Editing a minibinder against the Big-1 domain of YeeJ

The target is the Big-1 domain of YeeJ, an inverse autotransporter adhesin from Escherichia coli O157:H7.

Target sequence: QVTLNIPAQQVVTNNSDSVQLTATVKDPSNHPVAGITVNFTMPQDVAANFTLENNGIAITQANGEAHVTLKGKKAGTHTVTATLGNNNASDAQPVTFV

Starting binder: SNLKITIDETSKVEEDKDGDLIQKVNLDVKLTSDSGKKVSGEFDPESPIPANMVKKLSEEQLRNLFSQIIPARIEAAIEYLKELL

All structures and binding effects here are predicted by computer, not measured.

The first step is P71T, in the binder's second helix, where Pro71 makes no lasting contact with the target. Carrying P71T, the binder is predicted to bind better than the starting design, and it becomes the current lead. Thr71 makes no lasting contact either, so the benefit is probably indirect. Proline lacks the backbone NH that a helix uses for hydrogen bonding, and replacing it may let this helix form more regularly.

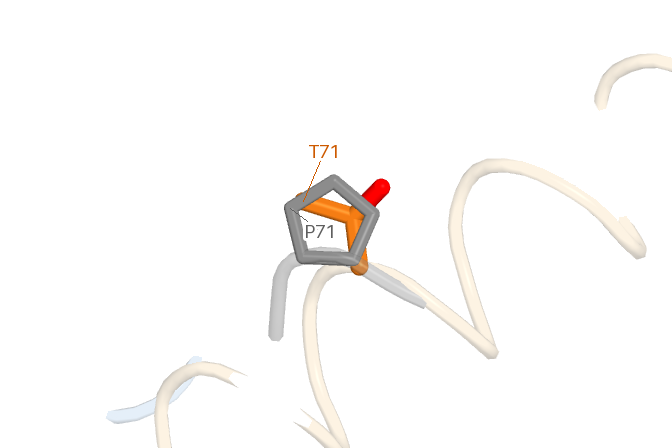
P71T, with the old side chain in gray and the new one in orange; target residues, blue in these close-ups, are too distant to appear here. In every panel, a dashed line is a polar contact in that particular model; the text goes by what most predictions agree on, which may be fewer bonds.

Next comes Q23V, in the binder's second strand, where Gln23 has no regular partner on the target. For Q23V, predicted binding is higher, and the edit is kept. Val23 has no partner either, but the interface shifts. The binder's Ser47 now hydrogen bonds to the backbone of target Gly35, and the backbone of its Pro48 to target Thr37. Meanwhile, binder Met53 loses touch with target Gly85, and binder Ala72 eases away from target Gln61. Valine suits strands, so it may steady the sheet that presents residues 47 and 48.

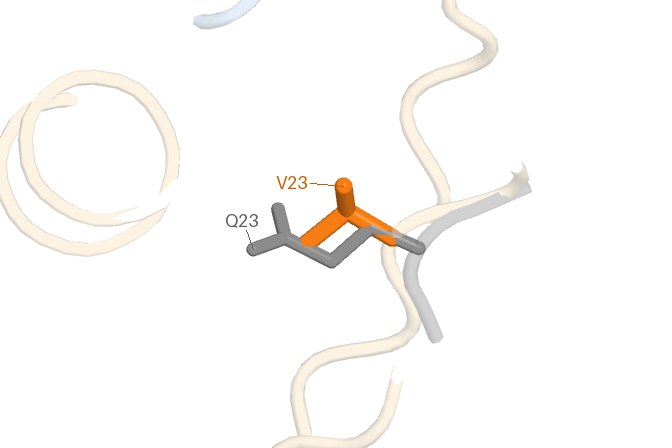
Q23V, with no target residue near enough to show.

P48I changes that stretch directly. Pro48, in the binder's fourth strand, makes the backbone hydrogen bond to target Thr37 and rests against target Asn86. For this binder, P48I is predicted to help binding, and it joins the lead. Ile48 keeps both interactions, while binder Met53 picks up target Val38 and binder Leu65 lets go of target Ile57. Since position 48 has the same partners as before, the gain may come from isoleucine being better suited to a strand than proline.

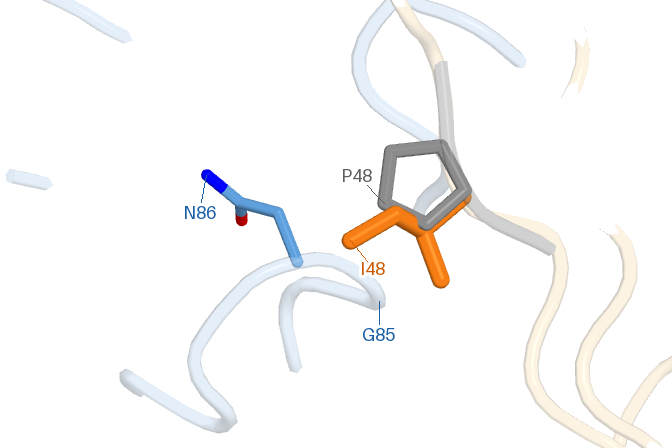
P48I beside target Gly85 and Asn86.

S67K replaces a serine in the binder's second helix that has no stable contact with the target. With this variant, computed affinity roughly matches the current lead, which stays unchanged. Lys67 finds no partner, so the added length and positive charge seem to have little to act on.

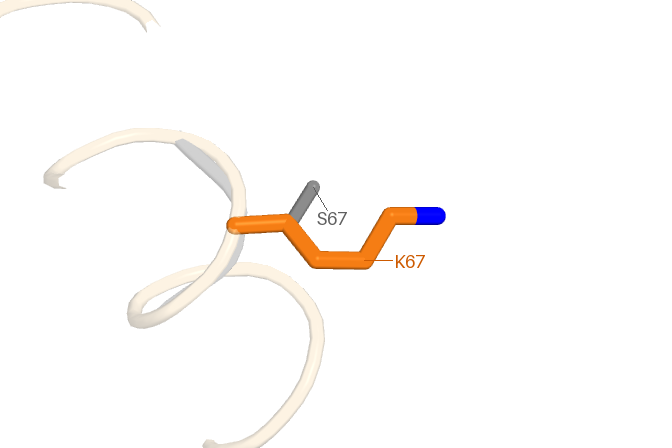
S67K, with no target residue within drawing range.

S40E puts a negative charge in the binder's third strand, where Ser40 does not engage the target. The predicted verdict is an equivalent binder, and the edit is not kept. Glu40 also stays out of the interface, which probably explains the indifference.

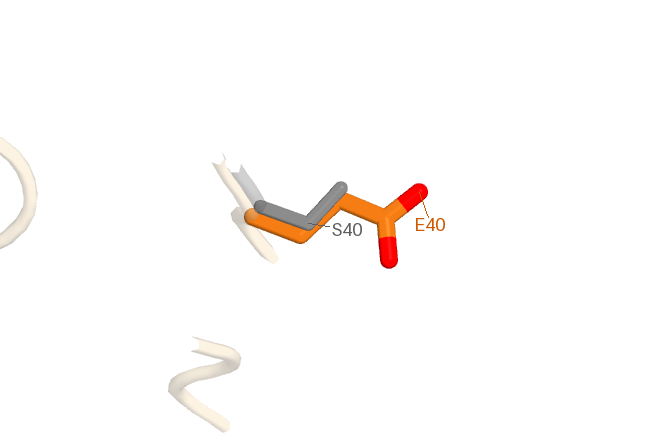
S40E, with no target residue close enough to draw.

I69L alters a residue in the binder's second helix that sits against target Ile59. Under I69L, predicted affinity goes down, so Ile69 stays. Leu69 still meets Ile59 and also reaches target Gly35, and binder Leu65 regains target Ile57, but binder Gln68 loses its contact with Ile59. Leucine is the same size as isoleucine and branches one carbon farther out. That difference may spoil the fit around Ile59, even as new contacts appear.

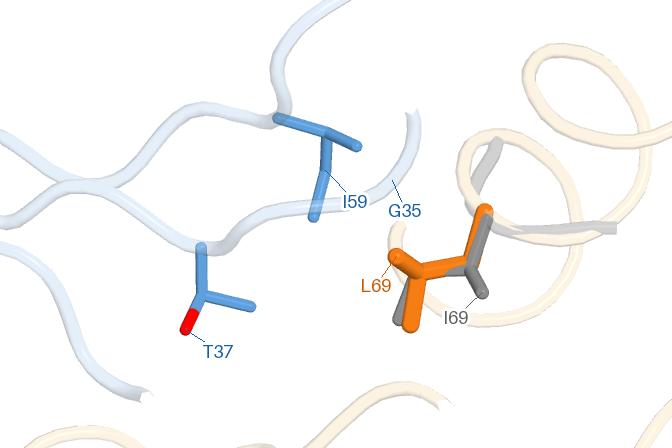
I69L with target Gly35, Thr37 and Ile59.

L57W lies in the loop between the binder's helices, where Leu57 nestles against the target's Ile57 (the shared number is a coincidence). Carrying L57W, the binder is predicted to bind far worse than the current lead, and the edit is dropped. The model cannot place this variant on the target with confidence, so there are no reliable contacts to read. A plausible explanation is that tryptophan's broad, rigid rings do not fit where leucine does.

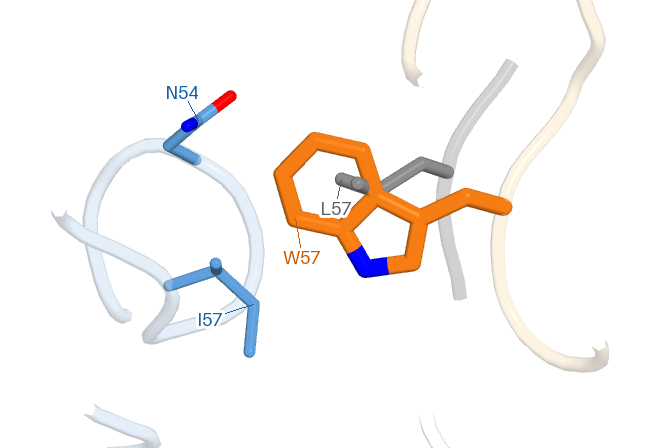
L57W near target Asn54 and Ile57.

L57I swaps the same leucine, with its contact to target Ile57, for its isomer. For L57I, modelled binding is lower, and the lead keeps leucine. The new isoleucine only grazes target Asn55 and Ile57. Binder Lys56 also loses target Ile57, and binder Gln61 loses a hydrogen bond to target Asn54, although binder Leu65 gains contact with that target isoleucine. Size and greasiness are unchanged, which suggests that this site is sensitive to shape.

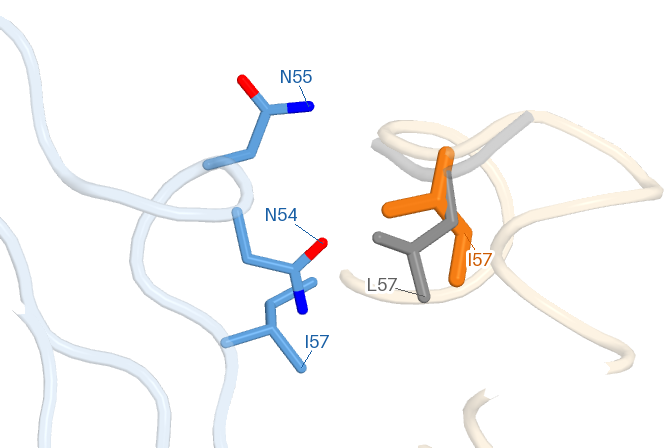
L57I with target Asn54, Asn55 and Ile57.

A72I enlarges a residue in the binder's second helix, where Ala72 lightly brushes target Ala34, Gly35, Thr60 and Gln61. For this binder, A72I is predicted to hinder binding, and it is set aside. Ile72 presses against target Ala34, Ile59 and Gln61, while binder Gln68 loses Ile59. The larger side chain may prop the helix away from its preferred seat, and isoleucine also favors helices less than alanine does.

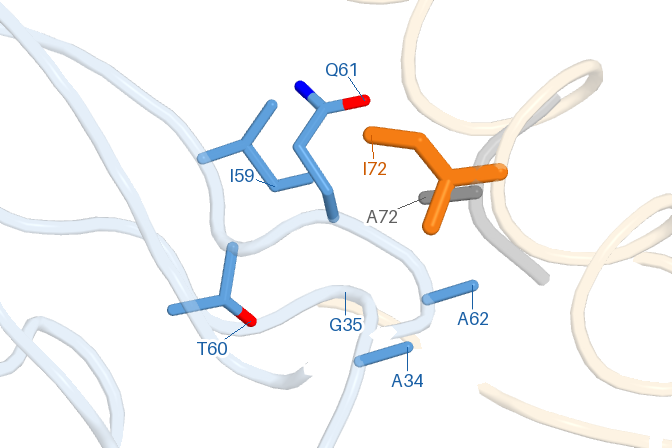
A72I among target Ala34, Gly35, Ile59, Thr60, Gln61 and Ala62.

L57R returns to the binder's loop and the leucine that lies against target Ile57. With this variant, expected affinity falls far below that of the current lead, so Leu57 remains. No trustworthy bound arrangement emerges. Arginine is long and charged, and it probably cannot reproduce leucine's compact fit against a hydrophobic neighbor.

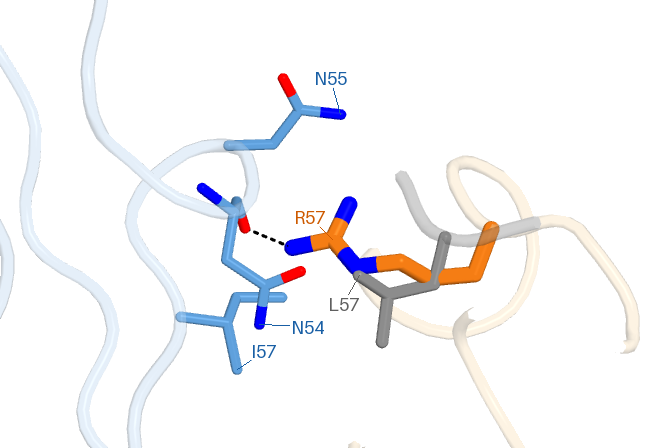
L57R near target Asn54, Asn55 and Ile57.

R73H sits in the binder's second helix, where Arg73 hydrogen bonds to the backbone of target Ala34 and leans on target Gly35. The predicted verdict is an improved binder, and R73H enters the lead. His73 gives up the hydrogen bond and only skims those two residues. Elsewhere, binder Lys56 settles against target Asn55 and gains a hydrogen bond to its backbone. The local contacts do not explain the gain, though the shorter side chain may let the binder sit in a way that favors Lys56.

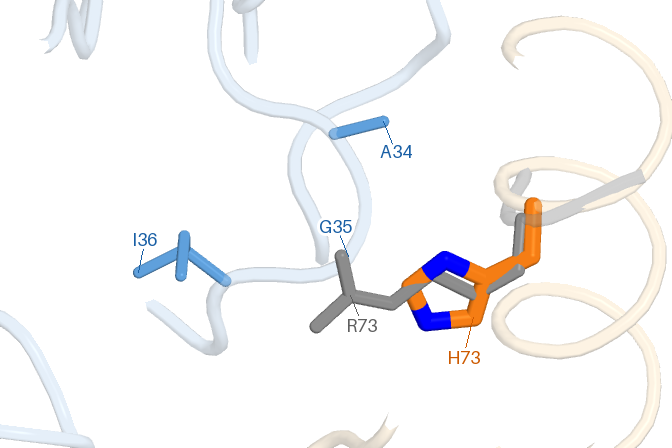
R73H beside target Ala34, Gly35 and Ile36.

K56Q changes that lysine, in the binder's first helix. Its side chain hydrogen bonds to target Asn39 and to the backbone of target Asn55, its own backbone bonds to Asn55, and it lies along target Asn55 and Ile57. Under K56Q, computed affinity goes down, and the lysine is retained. Gln56 keeps only the hydrogen bond from its own backbone and the contact with Ile57. Shorter and uncharged, glutamine apparently cannot bridge Asn39 and Asn55 as lysine's amino group does.

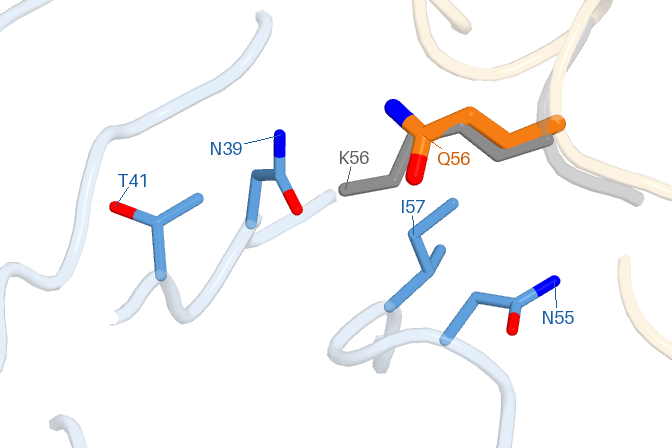
K56Q with target Asn39, Thr41, Asn55 and Ile57.

D44E lengthens an acidic residue in a binder loop, where Asp44 has no persistent contact with the target. Carrying D44E, the binder is predicted to bind much like the current lead, which carries on without the edit. Glu44 has the same charge and likewise finds no partner, so the target presumably sees little difference.

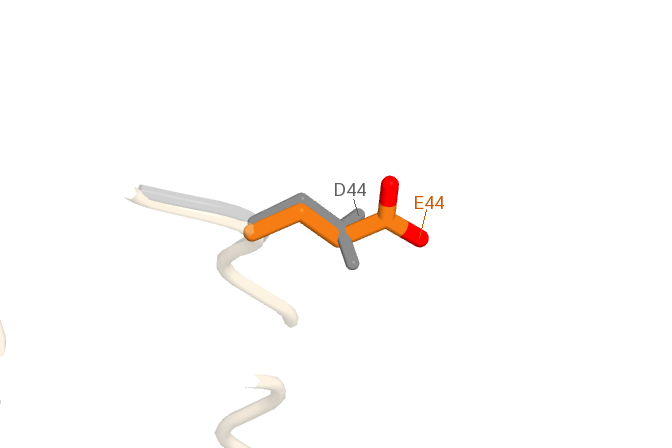
D44E, with no target residue near enough to appear.

L57F puts an aromatic ring in place of the binder's Leu57, the loop residue tucked against target Ile57. For L57F, predicted binding is far lower, and the edit is discarded. Phe57 does lie against target Asn55 and Ile57, but binder Met53 loses target Thr37 and Val38, and binder Lys56 loses its hydrogen bond to target Asn39. The ring seems to make room for itself by displacing the first helix. Together with tryptophan, isoleucine and arginine, this points to a site that fits leucine's particular size and shape.

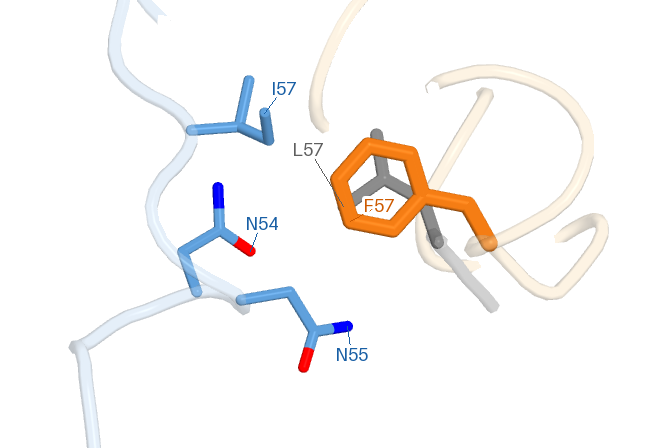
L57F alongside target Asn54, Asn55 and Ile57.

E75D shortens a side chain in the binder's second helix, where Glu75 makes only glancing contact with target Ala62. For this binder, E75D is predicted to be about neutral for binding, and the lead is unchanged. Asp75 touches Ala62 just as lightly, so side-chain length appears to matter little at this edge of the interface.

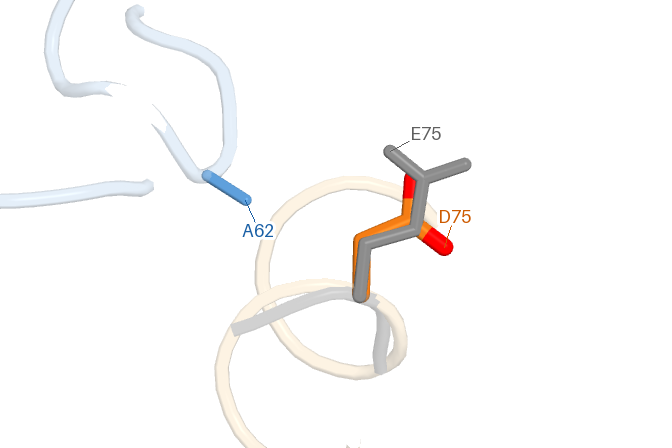
E75D next to target Ala62.

S40E comes up again, now on the lead that includes His73, with the binder's Ser40 still clear of the target. With this variant, computed affinity is about level with the current lead, and serine stays. As before, Glu40 forms no lasting contact that would be likely to shift the result.

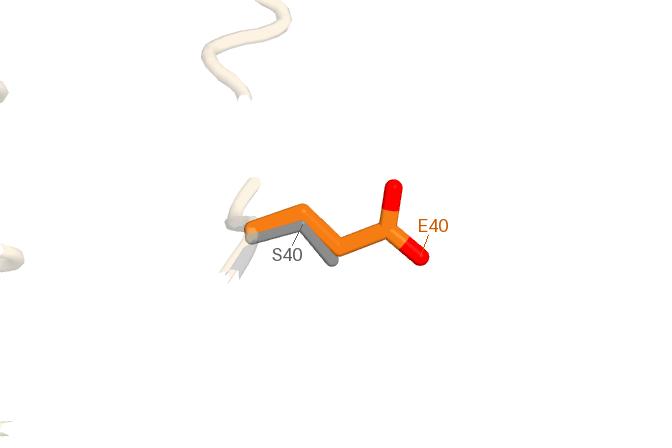
S40E on the updated lead, with no target residue close enough to show.

The best design overall carries Q23V, P48I, P71T and R73H. It is predicted to bind far better than the starting binder, and its interface is modelled with confidence.

Final binder: SNLKITIDETSKVEEDKDGDLIVKVNLDVKLTSDSGKKVSGEFDPESIIPANMVKKLSEEQLRNLFSQIITAHIEAAIEYLKELL

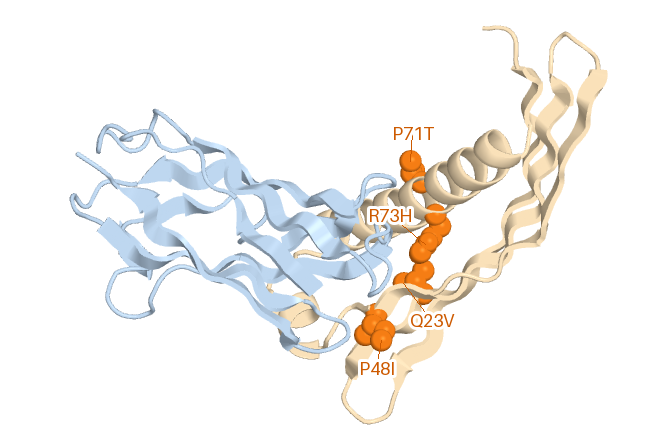
The final complex, with the target in pale blue, the binder in pale orange and the side chains that differ from the start as orange spheres.

The predictions favor a binder that covers the target's Ile57 and Ile59 with closely fitting aliphatic side chains. At binder position 57 that means leucine: isoleucine is predicted to bind worse, and aromatic rings or arginine far worse. Over target Ile59, isoleucine is preferred to leucine at binder position 69, with binder Leu65 alongside. Binder Met53, never edited here, spreads across target Thr37, Val38, Asn39 and Ile57.

Around this core, the models favor hydrogen bonds from lysine at binder position 56 to target Asn39 and Asn55, and they also show binder Gln61 bonding to target Asn54. In the binder's fourth strand, Ser47 and the backbone of Ile48 bond to target Gly35 and Thr37. Ile48 also meets target Asn86, with binder Pro50 against target Gly85.

Near target Ala34 and Gly35, the predictions favor less bulk: alanine over isoleucine at binder position 72, and histidine over arginine at 73. They also favor residues that seem to support the binder's own fold, with valine at 23 and no proline at 48 or 71, while the edits tried at 40, 44, 67 and 75 make little difference. The thing to avoid is adding a contact at the expense of its neighbors, since a side chain that touches more of this target can still lower predicted binding.